Nanobody substitutions at the surface of a Death-on-curing family protein

A helical tyrosine stands out at the binding site of the target, a Death-on-curing family protein from Pasteurellaceae, where it meets all three CDR loops of a 118-residue nanobody binder. None of these designs has been made or assayed, and every structure and outcome is a prediction.

Target sequence: MLYENTDNIFDIAALYAVAIAKAHAFPDGNKRTALVAMLTSLDLQGIEIEPNHGLDDTMVEVASSTIDFKQLSMHLQNLI

Starting nanobody sequence: QVQLVESGGGLVQPGGSLRLSCVDSRSIISRSINNWYRQAPGKERELVAALINPTYTDYADSVKGRFTISRDNAKNTVYLQMRDLKPEDTAVYYCNLLDLRDIDNRPWGQGTQVTVSS

Modelled complex:
Amino acid sequence: MLYENTDNIFDIAALYAVAIAKAHAFPDGNKRTALVAMLTSLDLQGIEIEPNHGLDDTMVEVASSTIDFKQLSMHLQNLI
Amino acid sequence: QVQLVESGGGLVQPGGSLRLSCVDSRSIISRSINNWYRQAPGKERELVAALINPTYTDYADSVKGRFTISRDNAKNTVYLQMRDLKPEDTAVYYCNLLDLRDIDNRPWGQGTQVTVSS
């Protein structure tokens, strides 16, 4: 029962960011790519978040596994 | 168990074109980041193209303008259209799907060989 809300648009956006940061999919710029993927995922759902909310520092925490996708999702929801 | 089957590789002359296909038996391409990697002999596997979401694609600098990633959700297939091929594109090409619901499970297929030689 704990896992039924995986379709939350903020959870999905956060999953993009975590997946890219952990996958090491790009030779460099993984944090920036993760950030853009997250924001464009929300933009596809009609949600715009201004890029100047300290999200670059947040992506450092994502890349280091200091925060997980649920914490990131909550953070995104608090920005709107 | 094999979840990814790449195809469409072959021998082609410089300047030629190939279209690679990747069929995934898990039917997860629409919820995944769709990637193409390549590995030349003696080198590390490198990302070539990524279809991250419907509005965001990214390419290695060495292939920008020549390669195009796409997908067909109905066919569970990811494509890599390669144009203006060069000898340095010679490699085994792999697709790999990063499932947003299961990011730790990233099996690799056998790949498809692309050889660019005159």

Numbering is sequential along each chain and follows no antibody scheme. The tyrosine is target Y16, and the starting binder also covers target F26 in a loop and a helical stretch from T33 to L44. Each design is built on and compared with the reference, the best design up to that point, initially the starting nanobody. All substitutions are in the binder.

When L98F is modeled, the complex with the target is destabilized. In the reference, this CDR3 leucine rests against target A19, whereas the phenylalanine variant cannot be placed reliably on the target. A rigid ring may be too large for the space beside the helix.

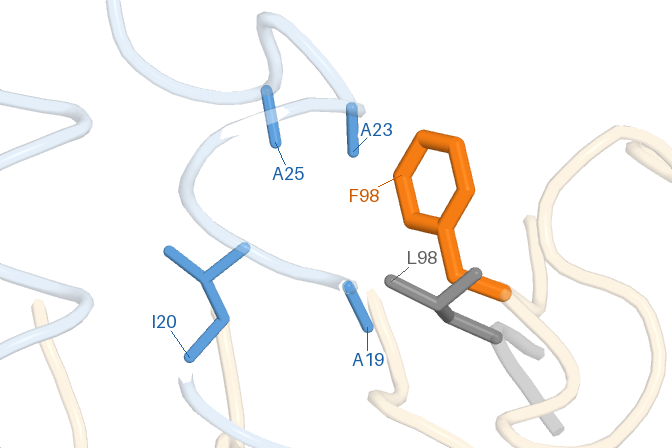
L98F near target A19, I20, A23 and A25, with the old side chain in gray, the new one in orange and target residues in blue. Only one of the repeated predictions is pictured each time, with dashes for its possible hydrogen bonds; the text counts only contacts that most of the models share.

Following L100Y and R106I, both in CDR3, the binder is predicted to bind more weakly. Binder L100 lies against target Y16, while binder R106 only grazes target A23. The variant's position is uncertain, and this design does not separate the two effects.

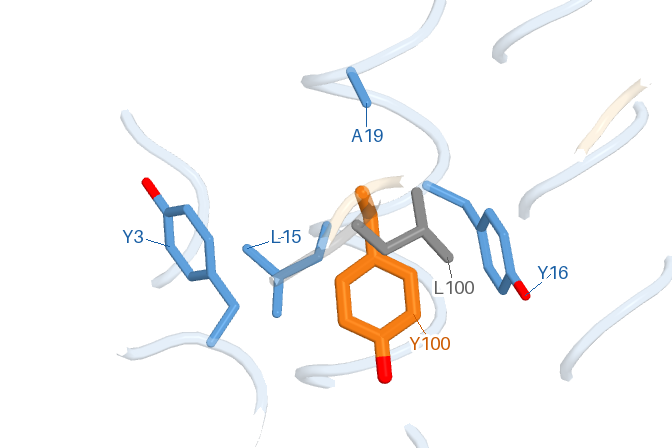
L100Y with target Y3, L15, Y16 and A19.

The pair T55S and R101W yields a binder expected to grip the target less firmly than the reference. In CDR2, T55 touches target L44, and in CDR3, R101 forms a salt bridge with target D7. Serine lacks threonine's methyl group and tryptophan cannot form the ion pair. Either change could matter, and no dependable binding geometry emerges to distinguish them.

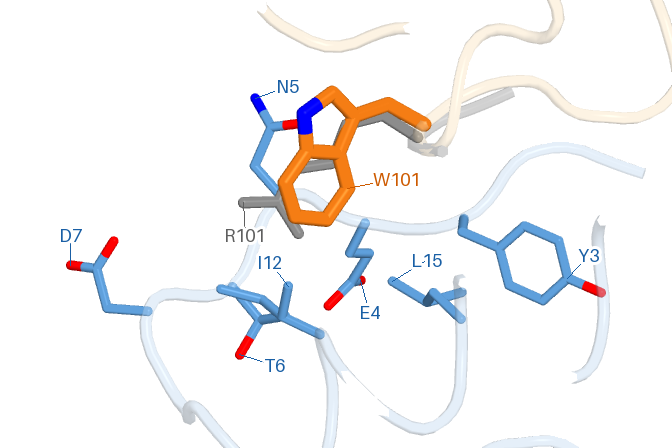
R101W with target Y3 through D7, I12 and L15.

Per the model, binding falls sharply after I52F. The CDR2 isoleucine sits among target Y16, F26 and A37, and its replacement leaves the arrangement of the complex unresolved. Phenylalanine is also hydrophobic, so its size or shape is the likelier problem.

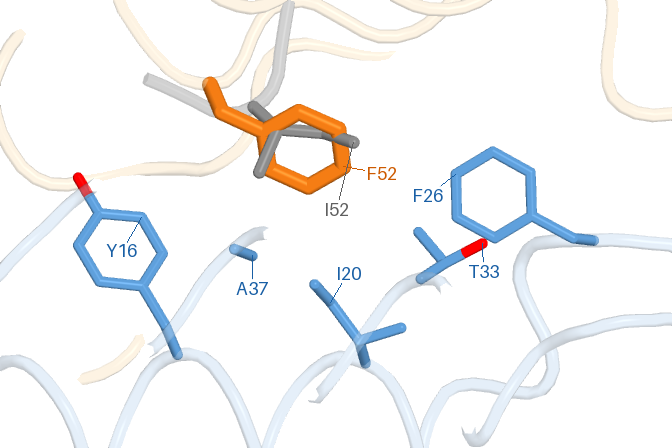
I52F overlaid on the earlier design's pose, with target Y16, I20, F26, T33 and A37.

With N53L, the binder is expected to bind more tightly. The CDR2 asparagine contacts target Y16 and L44 and hydrogen-bonds to target T40. Leucine gives up that bond and nestles against target Y16, A37, T40 and S41, suggesting that nonpolar filling is worth more here. Binder framework residue Y37 also gains a hydrogen bond to the backbone of target A25, while binder I52, P54 and Y56 lose their contacts with target A37, L44 and T33, respectively. This design becomes the reference.

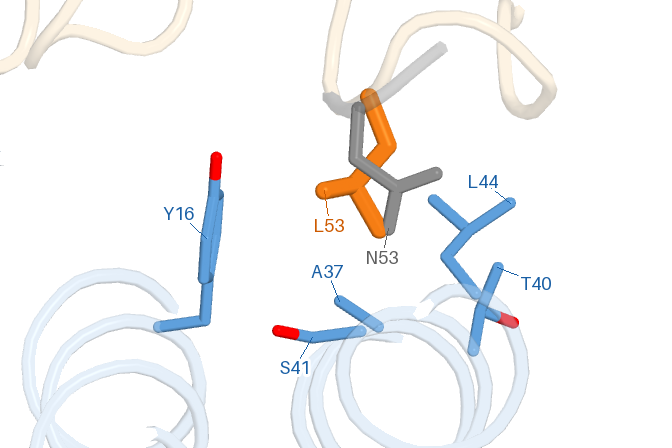
N53L with target Y16, A37, T40, S41 and L44.

Together, I33F and L100F are expected to weaken binding greatly. Binder I33, in CDR1, leans on target Y16 and I20, and binder L100 also meets that tyrosine. Two added rings may crowd it, but the modeled complex is unreliable and neither substitution can be singled out.

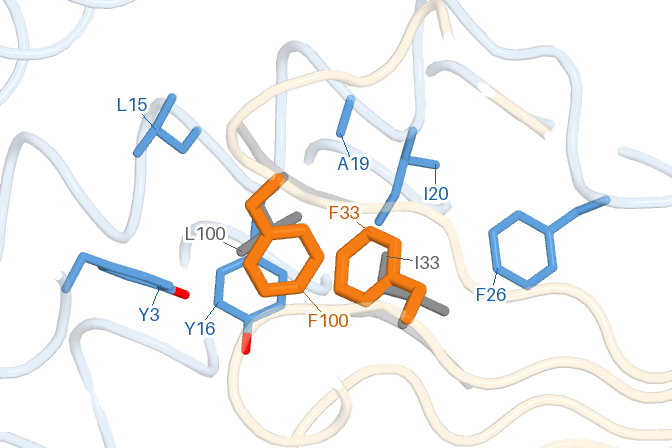
I33F and L100F overlaid on the earlier design's pose, with target L15, Y16, A19, I20 and F26.

When I52R and L98V are modeled together, the complex is strongly destabilized. In the reference, binder I52 contacts target F26, and binder L98 contacts target A19 and A23. Arginine brings bulk and charge to a nonpolar patch, while valine shortens the reach toward the alanines. Either could be costly, and the variant has no well-defined placement.

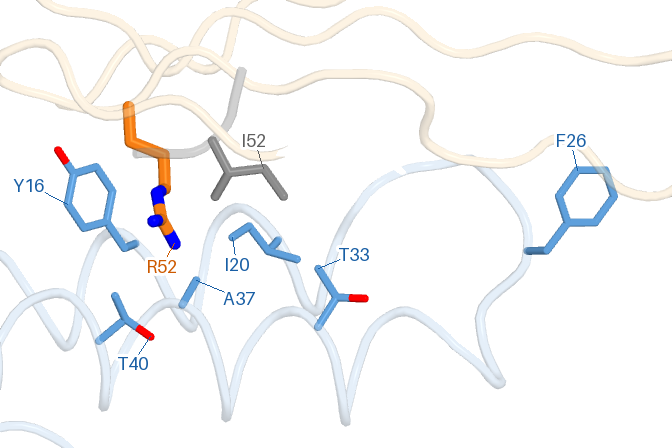
I52R with target Y16, I20, F26, T33, A37 and T40.

Following P54E, predicted binding is much weaker, and the binder's orientation becomes uncertain. The CDR2 proline only brushes target L44, so its contacts do not explain the loss. Proline may hold the loop in shape, or glutamate may be poorly tolerated beside a leucine.

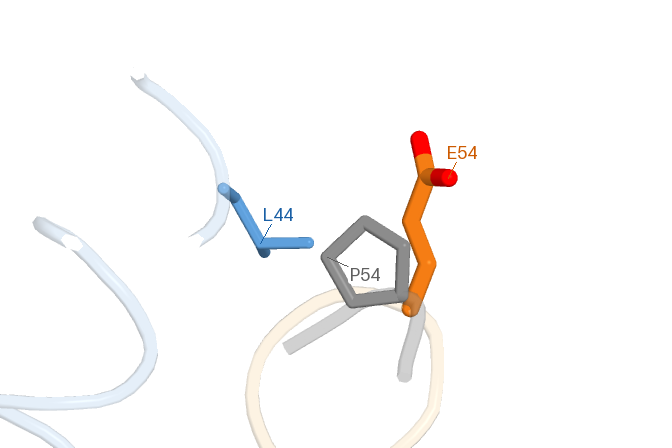
P54E beside target L44.

L100Y alone yields a binder modeled to grip the target far less firmly than the reference. Tyrosine keeps the leucine's contact with target Y16 and adds target L15, but binder Y56 loses touch with target A37. The ring may fit only by disturbing the rest of the interface, so an added contact need not be a gain.

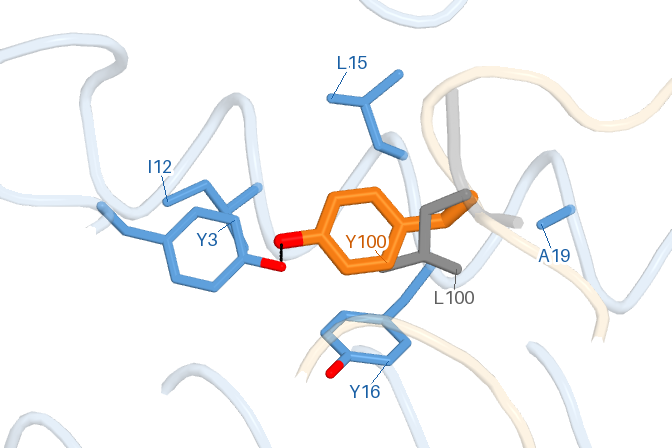
L100Y with target Y3, I12, L15, Y16 and A19.

Per the model, binding stays about level after R31Y. The CDR1 arginine has no consistent partner on the target. Tyrosine reaches target I12, and binder R106 gains a hydrogen bond to the backbone of target A23, but these additions bring no clear benefit. The reference keeps R31.

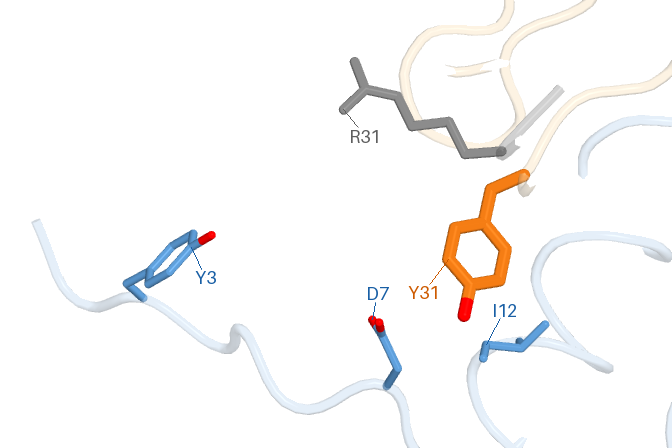
R31Y with target Y3, D7 and I12.

With L53F, the binder is expected to bind far less tightly. Leucine occupies the space bounded by target Y16, A37, T40 and S41, whereas the phenylalanine variant finds no convincing fit. Given the earlier gain over asparagine, this space appears to favor a nonpolar side chain of limited size.

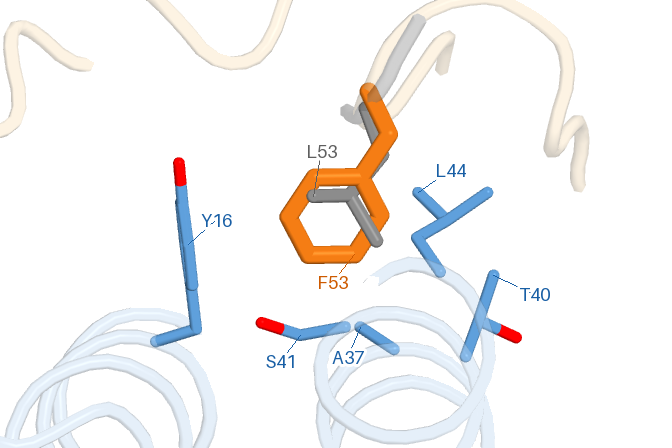
L53F with target Y16, A37, T40, S41 and L44.

Y56V is expected to weaken binding. The CDR2 tyrosine covers target V36 and A37, while valine meets target V36 and T40, and the binder shifts. Binder D58 now touches target F26, but binder Y37 loses its bond to target A25 and binder L98 loses target A23. The larger side chain probably helps set the binder's orientation.

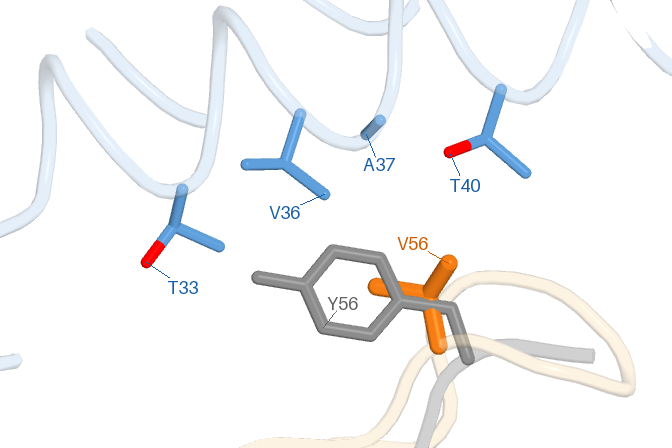
Y56V with target T33, V36, A37 and T40.

When R101Y and I103W are modeled together in CDR3, the complex is stabilized. In the reference, binder R101 no longer pairs with target D7 and only skims target Y3 and N5. Tyrosine lies along target M1, Y3, E4, N5, T6 and L15, and its backbone hydrogen-bonds to the backbone of target L2 and Y3. Tryptophan retains the isoleucine's contacts with target A19 and K22 and adds target L2 and A23. Between them, binder D102 gains contact with target M1 and a hydrogen bond to the backbone of target L2. The loop thus appears to clasp the target's N-terminus, although neither substitution can be credited alone. Both enter the new reference.

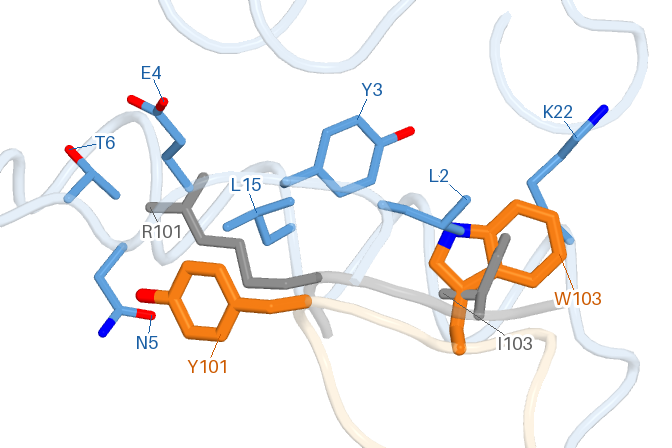
R101Y and I103W with target L2 through T6, L15 and K22.

Following L53Y and Y101E, the binder is predicted to bind much more weakly, in a geometry that remains doubtful. Binder L53, now also touching target L44, is replaced by a ring like the one disfavored in L53F. Glutamate removes the aromatic surface that binder Y101 presents to the target's N-terminal loop and places a negative charge near target E4. Their separate contributions are unknown.

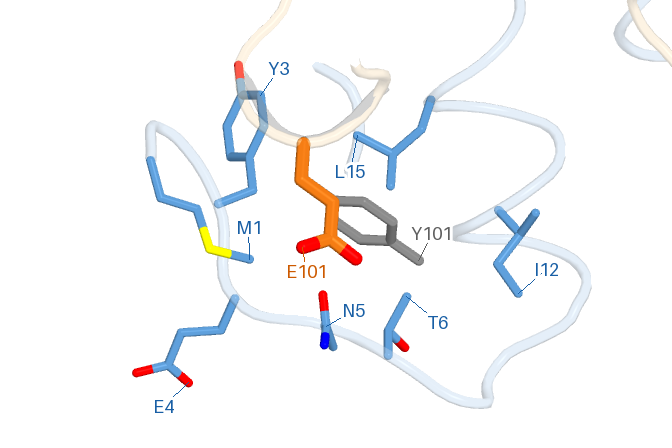
Y101E overlaid on the earlier design's pose, with target M1, Y3 through T6, I12 and L15.

R31E yields a binder expected to grip the target far less firmly, with no trustworthy model of the complex. Binder R31 makes only glancing contact with target M1 and N5, too little to explain the result. Since neutral tyrosine is tolerated in an earlier background, repulsion from acidic target residues such as E4 and D7 is a plausible cause.

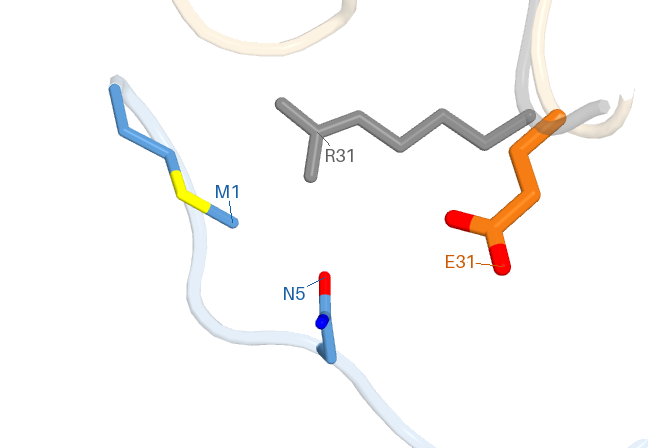
R31E overlaid on the earlier design's pose, with target M1 and N5.

Per the model, binding rises after L100I. In the reference, the leucine touches target L15 and Y16, and isoleucine keeps both while adding target A19. The two side chains are isomers, so branching closer to the backbone probably matches this helix better without the bulk of a ring. This design becomes the reference.

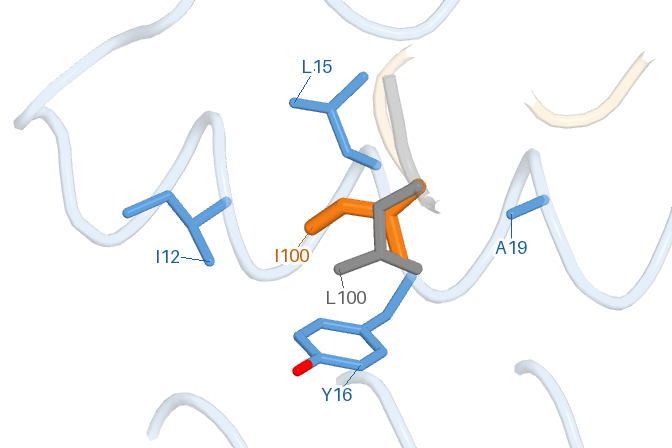
L100I with target I12, L15, Y16 and A19.

With D102F, the binder is expected to bind much less tightly. The CDR3 aspartate contacts target M1 and hydrogen-bonds to the backbone of target L2, whereas phenylalanine simply rests against that leucine. Binder Y101 loses its backbone bond to target L2, and binder W103 loses contact with the same residue. A new hydrogen bond from binder D104 to the backbone of target M1 does not compensate. The aspartate seems to keep the N-terminus aligned for its neighbors.

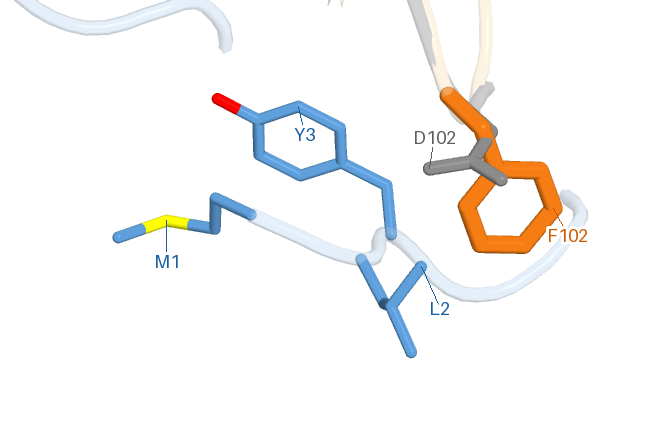
D102F with target M1, L2 and Y3.

I100G is expected to weaken binding severely, and the variant's placement is uncertain. Glycine removes the side chain that spans target L15, Y16 and A19, probably leaving a gap and loosening CDR3. Together with the aromatic variants, this points to a need for a medium-sized aliphatic residue.

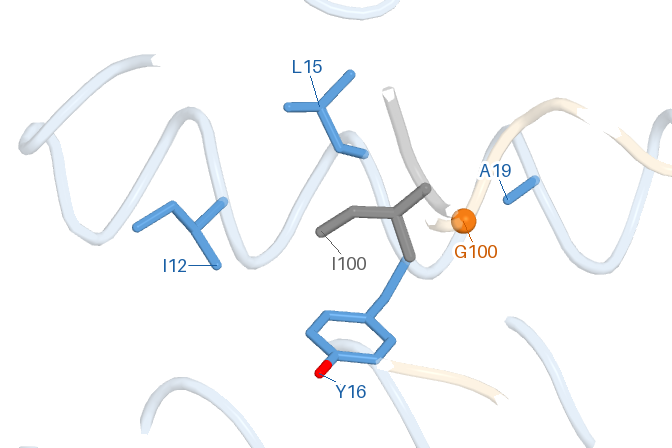
I100G overlaid on the earlier design's pose, with target I12, L15, Y16 and A19.

The best design overall carries N53L, L100I, R101Y and I103W. Its predicted binding is far better than that of the starting nanobody, and its interface is modeled with confidence.

Final nanobody sequence: QVQLVESGGGLVQPGGSLRLSCVDSRSIISRSINNWYRQAPGKERELVAALILPTYTDYADSVKGRFTISRDNAKNTVYLQMRDLKPEDTAVYYCNLLDIYDWDNRPWGQGTQVTVSS

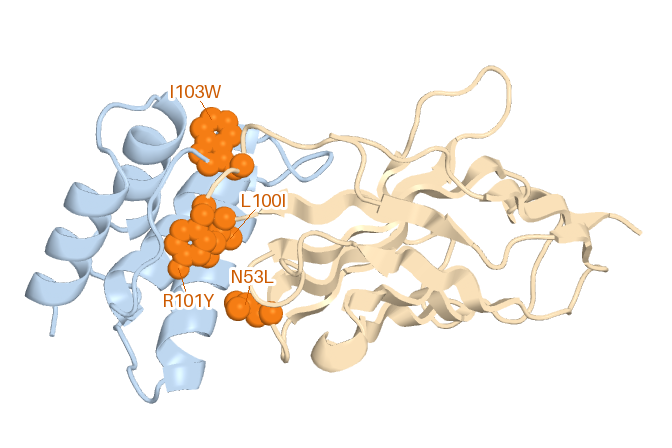
The final complex, with the target in pale blue, the binder in pale orange and the side chains that differ from the start as orange spheres.

For this target, the predictions favor medium-sized aliphatic side chains on the helical surface around Y16. Binder I33, L53 and I100 surround that tyrosine, while binder L98 covers target A19 and A23. Binder I52 joins L47 and A50 at target F26. Binder Y56 appears to need its ring over target V36 and A37, and P54 is best retained beside target L44. At the target's N-terminal loop, the predictions favor the aromatic pair of binder Y101 and W103, with the small, polar D102 between them to bond to the target backbone.

The predictions disfavor aromatic rings at binder positions 52, 53, 98, 100 and 102, glycine at 100, valine at 56, and glutamate at 31 or 54. Added bulk is favored only along the target's N-terminus and neighboring helix, and there only with the backbone hydrogen bonds intact.